This site on the Activator of Hsp90 ATPase 1 family protein from Listeria aquatica posed a mixed chemical problem. A binder had to satisfy the backbone of an exposed strand, cover nonpolar side chains, and accommodate acidic groups on a nearby helix and loop. The starting design was a 69-residue minibinder. All structures, and every gain, loss or lack of change described here, were computed rather than measured.

Target sequence: MRTKVSLLIRKPVSEVFQAFIIPEITTRFWFSKSSGKLVQGEKVTWEWEMYGVTDGVVVEEIVPNERIRIQAQNLRETIFRFEPFSDTETIVEIENGEFETVEEIIDTTEGYTLVLSGLKAVLEHDLDLHLIEDKHPHDRI

Starting binder sequence: MRFEISRENAEKIIANPDLSDLRRKYYSLMVRYHFDGDVTEEELEEIEEFVKRDKNYRSKIMARALLGR

Modelled complex:
């Protein structure tokens, strides 16, 4: 079972795409620390310092302004897709799976909805909403 | 996402005085399972029953990181 979440971001596709490549941008709305930029064929380590956990991912594929595919340490795959809706608007989609339970799908769908909402705030309004950190304030490390 | 947690960070979580006695017990058993390979079959069954019942977010993270759940 896989989940897909999507959102229109009122920015050109190149800007939305770069927000997932450049850790200085991505850390404003998702994980708090990264070992580096996404480069095809390389591994990066992401850290959610507020929860005290990390994830190591392999960057399997980058198609500029179109797609990023990453694979976590087991079989979990994440695909970011970027579709120009206009010269100044982009639909971004995050697909993730495979899941074993409905509970995992619900949790992941909620999590990526918050990631895309934070992305919209950063790119369109230059605002850090801290949505990932504030989702579970009692479970911070 | 399949999280990882260091022993140091797991022990920090377990040491938090606000953590319930029940969660402290089972997080400690999860740490022993993952890092030490040192739990009985009965203890593993108890851990799995705890994971089924406790829907707290920290418990889900601990289970994902330490049990591969």
């Amino acid at each position: 079972m896989r989940t897909k979440v999507s959102l229109l971001i009122r920015k050109p596709v190149s800007e939305v795409f770069q927000a997932f490549i450049i850790p200085e941008i991505t850390t404003r709305f998702w994980f708090s620390k990264s070992s580096g930029k996404l480069v095809q064929g390389e591994k990066v380590t992401w850290e959610w310092e507020m929860y005290g956990v990390t994830d190591g991912v392999v960057v399997e594929e980058i198609v500029p302004n179109e797609r990023i595919r990453i694979q976590a340490q087991n079989l979990r795959e994440t695909i970011f897709r970027f579709e120009p809706f206009s010269d100044t608007e982009t639909i971004v989609e995050i697909e993730n799976g495979e899941f074993e339970t409905v509970e995992e799908i619900i949790d992941t769908t909620e999590g990526y909805t918050l990631v895309l909402s934070g992305l919209k705030a950063v790119l369109e309004h230059d605002l850090d909403l801290h949505l990932i950190e504030d989702k579970h304030p009692h479970d911070r490390i | 996402m399949r999280f990882e947690i260091s022993r140091e960070n797991a022990e920090k979580i377990i040491a938090n005085p606000d953590l319930s006695d029940l969660r402290r017990k089972y997080y400690s058993l999860m740490v022993r399972y993952h890092f030490d390979g040192d739990v009985t079959e009965e203890e593993l069954e108890e851990i799995e029953e705890f994971v089924k019942r406790d829907k707290n977010y920290r418990s889900k993270i601990m289970a994902r990181a330490l049990l591969g759940r």

In the starting model, the binder's N-terminal loop lay along the target strand around Val53 and Thr54. Binder helix 1 touched target Ile141, while helix 4 and the loop before it faced target Tyr51, Glu103, Asp107, His136 and Asp139. Each round edited the template, meaning the best design so far, and was compared with it. All edits were in the binder.

Round 1 made R58W. Arg58, in helix 4, had hydrogen-bonded to the backbone of target Tyr51 and Asp139 and packed against Asp139. Predicted affinity was far lower, and the variant had no reliable binding geometry. A rigid indole probably could not reproduce the reach and hydrogen bonding of arginine.

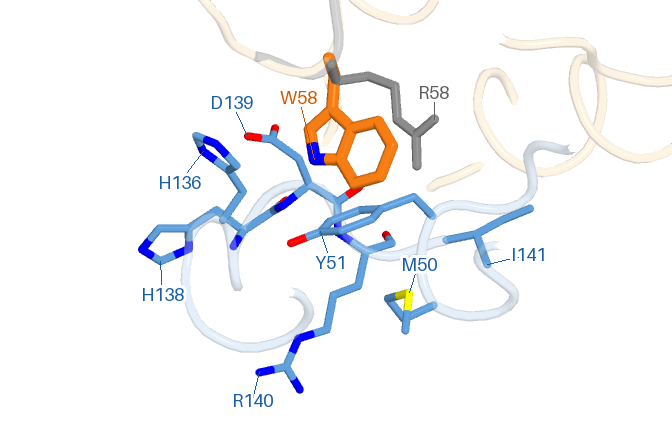
R58W laid onto the earlier design's pose near target Tyr51 and Asp139, with the old side chain gray, the new one orange and target residues blue. Only one of the repeated predictions is pictured each time, with dashes for its possible hydrogen bonds; the discussion ignores those that don't recur across predictions.

Round 2 combined N9D and R64A. Asn9, in helix 1, had hydrogen-bonded to the backbone of target Gly52 and touched Ile141; Arg64 only grazed target Glu104 and Asp107. The pair was strongly disfavored by the calculation, which could not settle on a placement. Both edits made the binder more negative, plausibly a poor match for an acidic site.

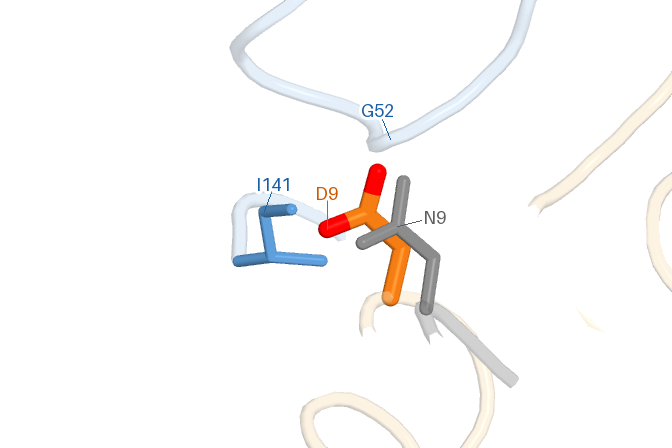
N9D with target Gly52 and Ile141.

Round 3 introduced I5L and N56M. Ile5 had rested on target Val53, and Asn56 had hydrogen-bonded to target Asp139. Together they were predicted to diminish binding sharply, leaving the arrangement uncertain. Altered branching against Val53 or the loss of a polar partner for Asp139 could have been responsible.

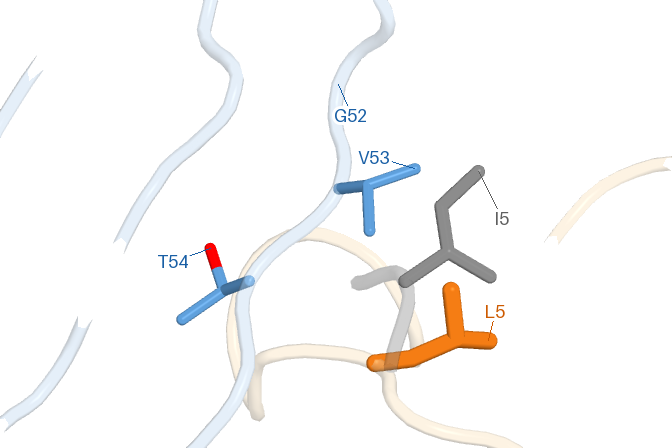
I5L beside target Gly52, Val53 and Thr54.

Round 4 paired R2N, at a residue lying against target Asn74, with N56Y, at the partner of target Asp139. Predicted affinity was lower. Asn2 still touched Asn74 and added a backbone hydrogen bond to target Asp55, and Tyr56 kept the bond to Asp139. However, binder Tyr57 came away from target Tyr51, which may have outweighed the gain.

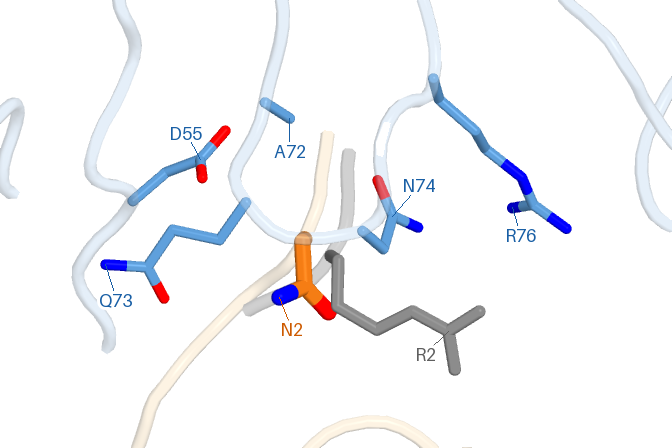
R2N near target Asp55, Gln73 and Asn74.

Round 5 made R2N with R58N, replacing the arginines that met target Asn74 and the Tyr51 and Asp139 backbone, respectively. This was computed to be highly unfavorable, with no dependable docking. Since the previous round had kept a pose with Asn2, the shortened side chain at 58 was the likelier cause.

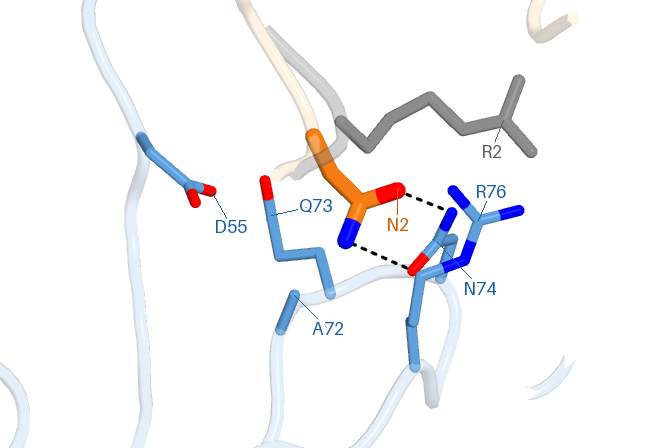
R2N among target Asp55, Asn74 and Arg76.

Round 6 brought E4D and Y57D. Glu4 had paired backbone to backbone with target Thr54, and Tyr57 had packed against target Tyr51, His136 and Asp139. Predicted affinity fell steeply, and the binder's position became uncertain. Replacing a ring with a carboxylate beside Asp139 could have cost packing and added repulsion, though E4D may also have contributed.

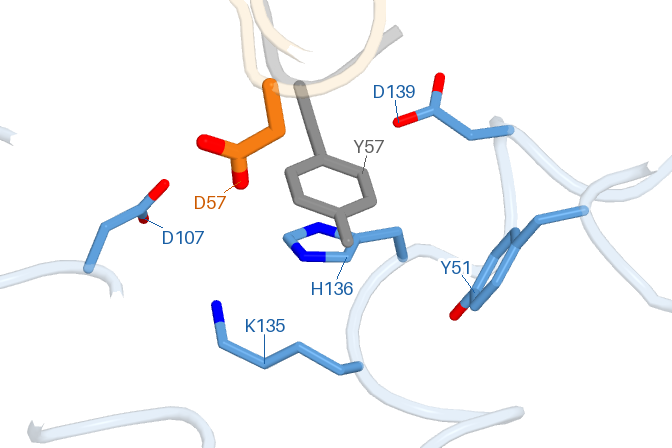
Y57D facing target Tyr51, His136 and Asp139.

Round 7 tested R58K alone, at the arginine bonded to the target's Tyr51 and Asp139 backbone. The calculation strongly disfavored it and produced no trustworthy complex. Positive charge was evidently not enough; the flat guanidinium, which can donate hydrogen bonds in several directions, seemed to matter.

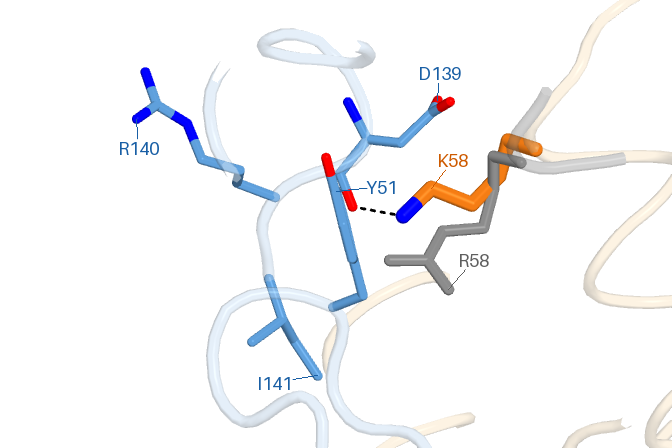
R58K near target Tyr51, Asp139 and Ile141.

Round 8 made K55V, where Lys55 had formed a salt bridge with target Glu103. The edit was predicted to diminish binding. Val55 found no lasting partner, and binder Tyr57 lost contact with target Tyr51. A short, neutral side chain presumably could neither reach nor complement the glutamate.

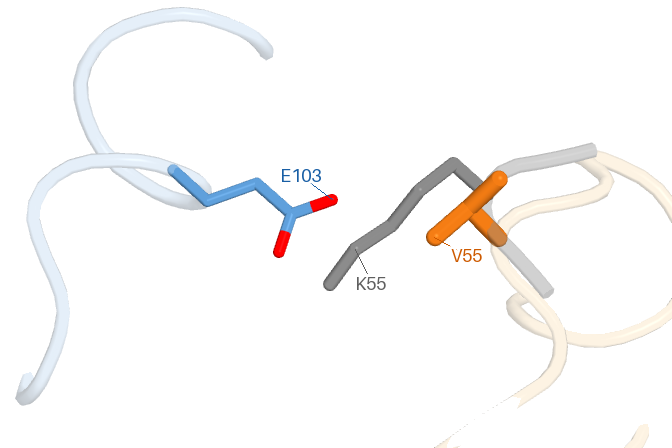
K55V opposite target Glu103.

Round 9 combined R2Y and R58Q, again replacing the contact with target Asn74 and the donor to the Tyr51 and Asp139 backbone. The combination was computed to be unfavorable. Tyr2 packed on target Gln73 and Asn74, and its backbone bonded to Asp55. Gln58 still touched Asp139 but lacked arginine's hydrogen bonds, and binder Tyr57 left Tyr51 and Asp139. Those losses probably dominated.

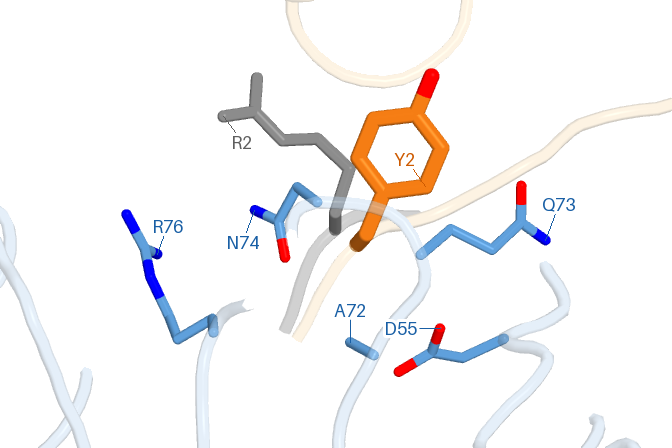
R2Y near target Asp55, Gln73 and Asn74.

Round 10 joined E4D, at the backbone partner of target Thr54, with I13R, at a helix 1 residue packed on target Ile141. Predicted affinity was much lower, and no convincing pose emerged. Arginine may have suited that nonpolar contact poorly, and aspartate tends to disfavor strand conformations; their effects could not be separated.

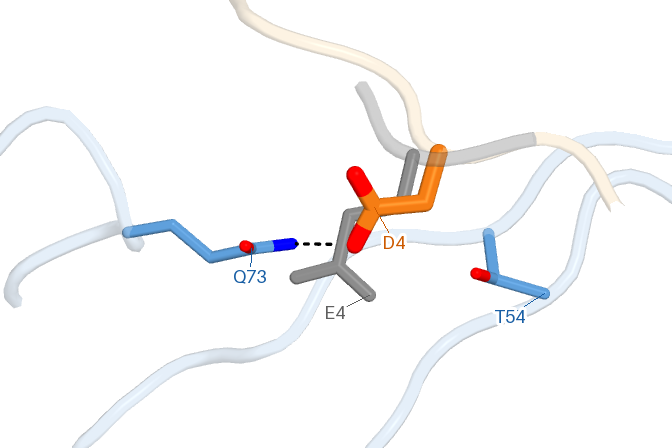
E4D beside target Thr54 and Gln73.

Round 11 made F3Y and R58A. Phe3 had packed on target Trp48 and Val53, while Arg58 bonded to the target's Tyr51 and Asp139 backbone. The calculation disfavored the pair. Tyr3 kept Val53 but lost Trp48, as did binder Met1, and Ala58 merely touched Asp139. The missing hydrogen bonds were a likely cost, although the contacts did not explain why variants with alanine or glutamine at 58 held a pose when the lysine variant did not.

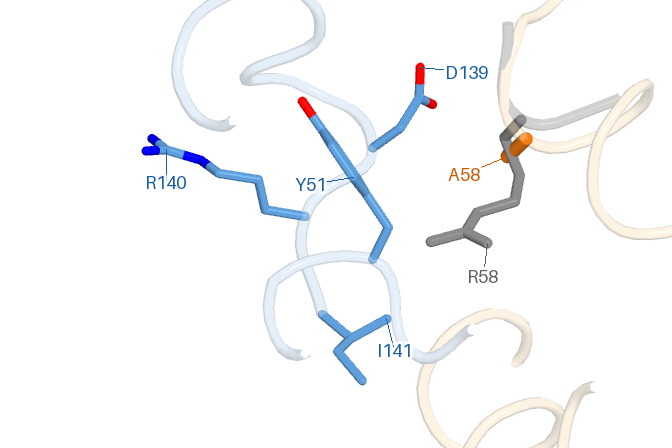
R58A near target Tyr51 and Asp139.

Round 12 introduced I13M and I61L. Ile13 had rested on target Ile141, and Ile61, in helix 4, had only brushed target Tyr51 and Val53. Predicted affinity was lower. Met13 retained Ile141 and Leu61 packed on Tyr51, so the contacts offered no clear explanation. None of the edits up to here was carried forward.

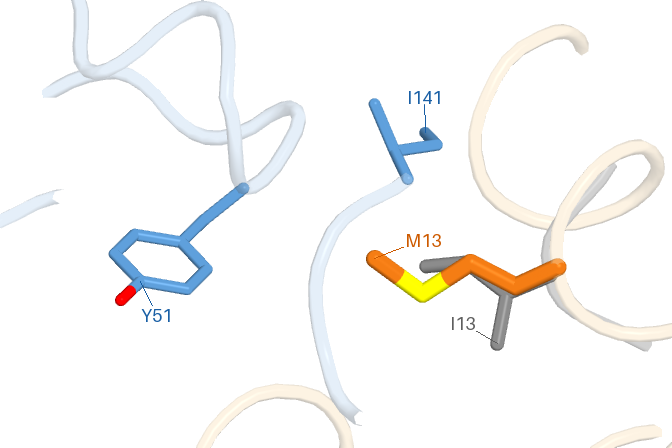
I13M with target Tyr51 and Ile141.

Round 13 paired R2G and E4Q, at the residues that touched target Asn74 and paired with Thr54. They were predicted to boost binding, and the variant became the template. Gly2 barely met the target, Gln4 preserved the backbone bond, and binder Met1 left target Trp46 and Trp48. No new contact accounted for the gain; a more flexible loop or the removal of a negative charge near an acidic surface might have helped.

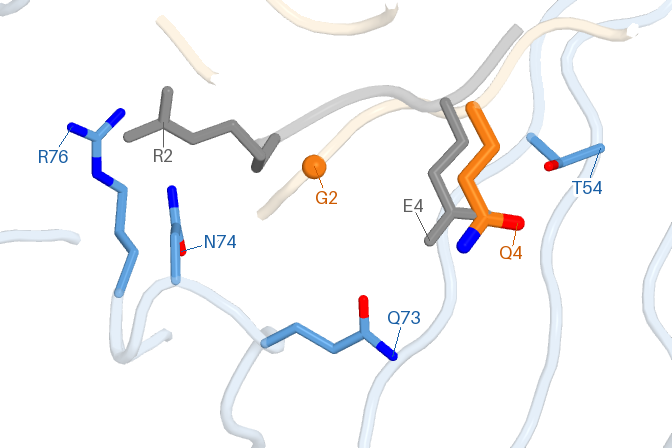
R2G and E4Q near target Thr54, Gln73, Asn74 and Arg76.

Round 14 made I61S. In the new template, Ile61 packed against target Tyr51. The edit was computed to be very unfavorable and was dropped. Ser61 made no sustained contact, binder Ile5 lost target Val53, and binder Tyr57 lost Tyr51 and Asp139. The isoleucine's nonpolar bulk apparently supported the packing around it.

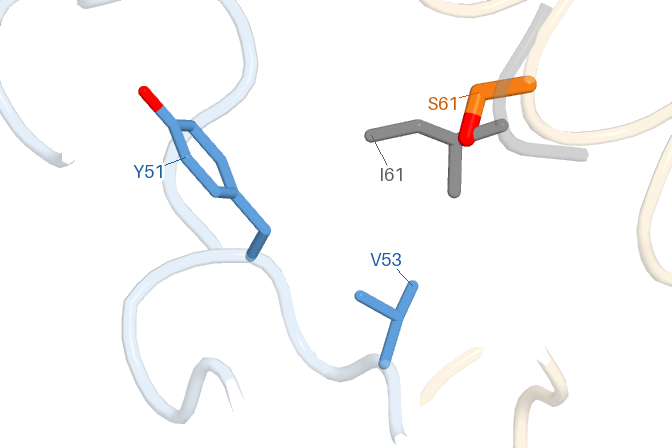
I61S beside target Tyr51 and Val53.

Round 15 tested K60R. Lys60, in helix 4, had formed salt bridges with target Glu103 and Asp107. Predicted affinity was higher, and Arg60 joined the template. It bridged only to Asp107, so the benefit may have come from a better geometric match between guanidinium and that carboxylate.

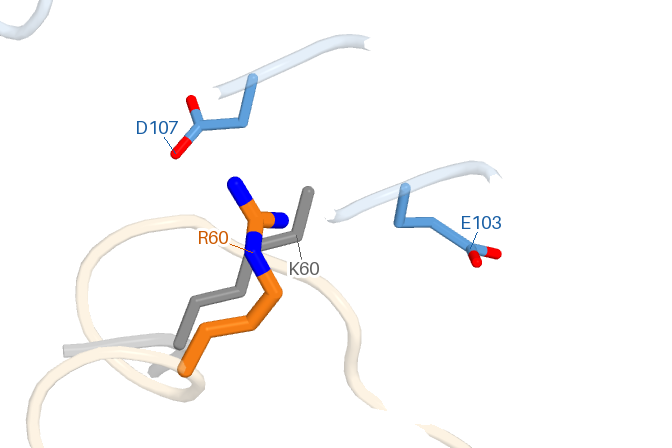
K60R facing target Glu103 and Asp107.

Round 16 combined Q4H and Y57W. Gln4 had paired with the backbone of target Thr54, and Tyr57 had lain against target Tyr51, His136 and Asp139. The calculation favored the pair, and both entered the template. His4 added packing on Thr54, while Trp57 kept the old contacts and hydrogen-bonded to His136. Binder Gly2 also paired with the backbone of target Gly56, and Arg60 packed on Glu103. These gains plausibly outweighed the loss of binder Asn9's bond to Gly52 and Lys12's contact with Ile141.

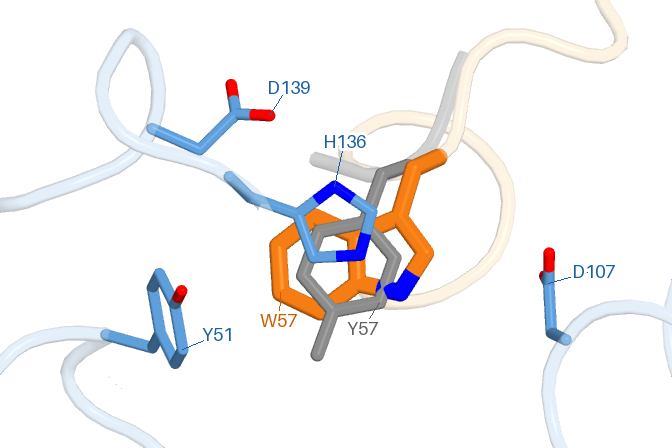
Y57W among target Tyr51, Asp107, His136 and Asp139.

Round 17 made G2K and R60K. Gly2 had paired with target Gly56, and Arg60 had touched target Glu103 and bridged to Asp107. The edits were predicted to diminish binding greatly and were discarded. The pose shifted: Lys2 lay on target Asn74 without the Gly56 bond, binder Phe3 lost Asp55, and His4 lost its packing on Thr54. Lys60 bridged to both acids but undid an earlier gain, and a side chain at 2 probably also disturbed the strand pairing.

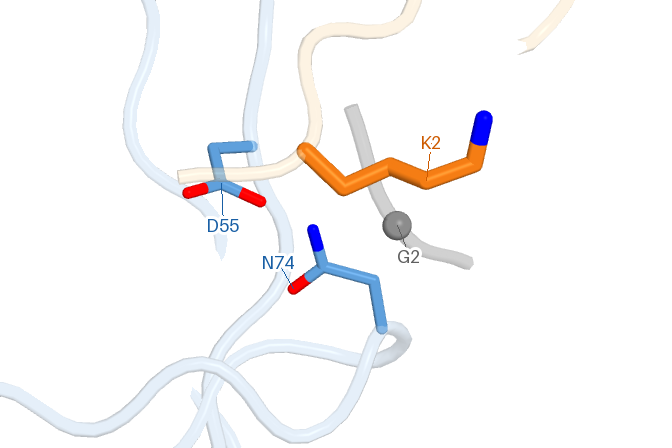
G2K near target Asp55 and Asn74, with the old binder laid onto the new pose.

Round 18 introduced H4Y and W57Y. His4 had bonded to and packed on target Thr54; Trp57 had contacted target Tyr51, His136 and Asp139. Predicted affinity was lower, so the template stayed. Tyr4 preserved the Thr54 contacts, but Tyr57 lacked the Tyr51 packing and the His136 hydrogen bond, and binder Phe3 lost its backbone bond to Asp55. This suggested an advantage for the indole, without isolating it.

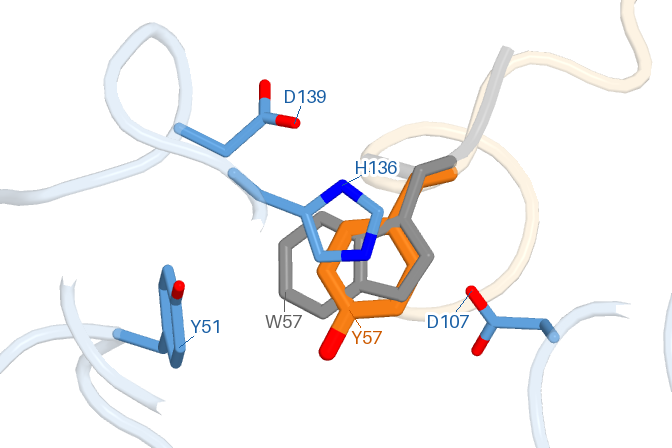
W57Y among target Tyr51, Asp107, His136 and Asp139.

Round 19 made R64N, where Arg64 sat close to the like charge of target Arg76. The edit was disfavored by the calculation and was not kept. Asn64 had no persistent contact. Binder Trp57 gained a hydrogen bond to Asp107 and Phe3 touched Trp48, but the loop's backbone bonds to target Gly56 and Asp55 disappeared. Relieving the apparent repulsion seemed to cost strand pairing, for reasons the contacts left unclear.

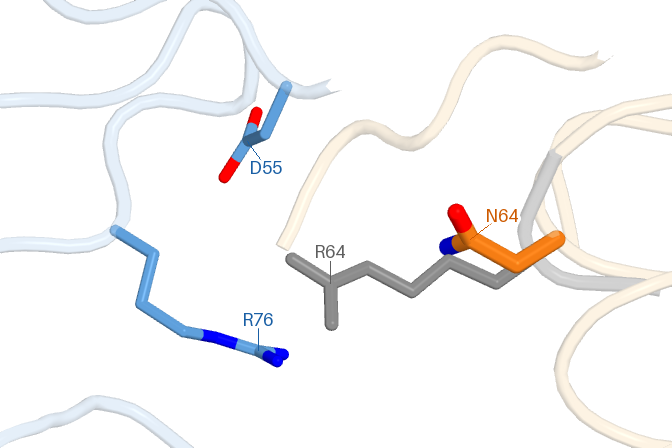
R64N near target Asp55 and Arg76.

The best design was the template from round 16, carrying R2G, E4H, Y57W and K60R. Its predicted affinity was far higher than that of the start, and its interface was modelled with confidence.

Final binder sequence: MGFHISRENAEKIIANPDLSDLRRKYYSLMVRYHFDGDVTEEELEEIEEFVKRDKNWRSRIMARALLGR

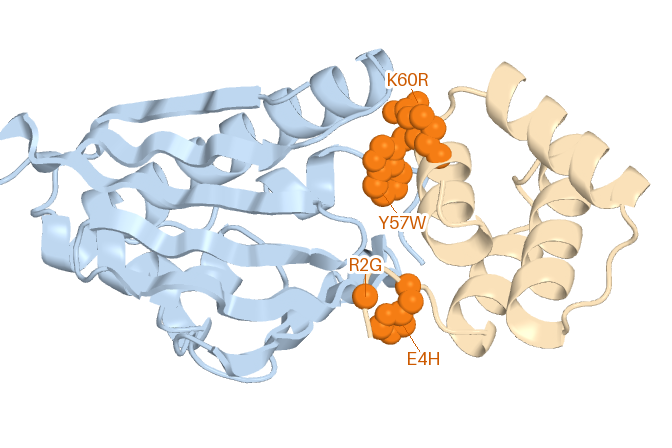
The final complex, with the target pale blue, the binder pale orange and side chains that differ from the start shown as orange spheres.

Overall, the predictions favored a binder whose residues 2 to 4 paired with the backbone of target Thr54 to Gly56. Glycine at 2 and histidine at 4 suited this arrangement, though neither was tested alone. The best design also kept Phe3 and Ile5 on target Val53, and Asn9 and Ile13 on target Ile141.

In and around helix 4, the predictions favored arginine at 58 to bond to the backbone of target Tyr51 and Asp139, a large aromatic at 57 against Tyr51 and His136, and nonpolar bulk at 61. The acidic target helix was best met by Lys55 near Glu103 and Arg60 at Asp107. The calculations argued against replacing Arg58, even with lysine, against a small polar residue at 61, and against removing the charge at 55 or 64, despite the nearby target Arg76. Every variant that introduced aspartate, at 4, 9 or 57, was also strongly disfavored, although always in company with another edit.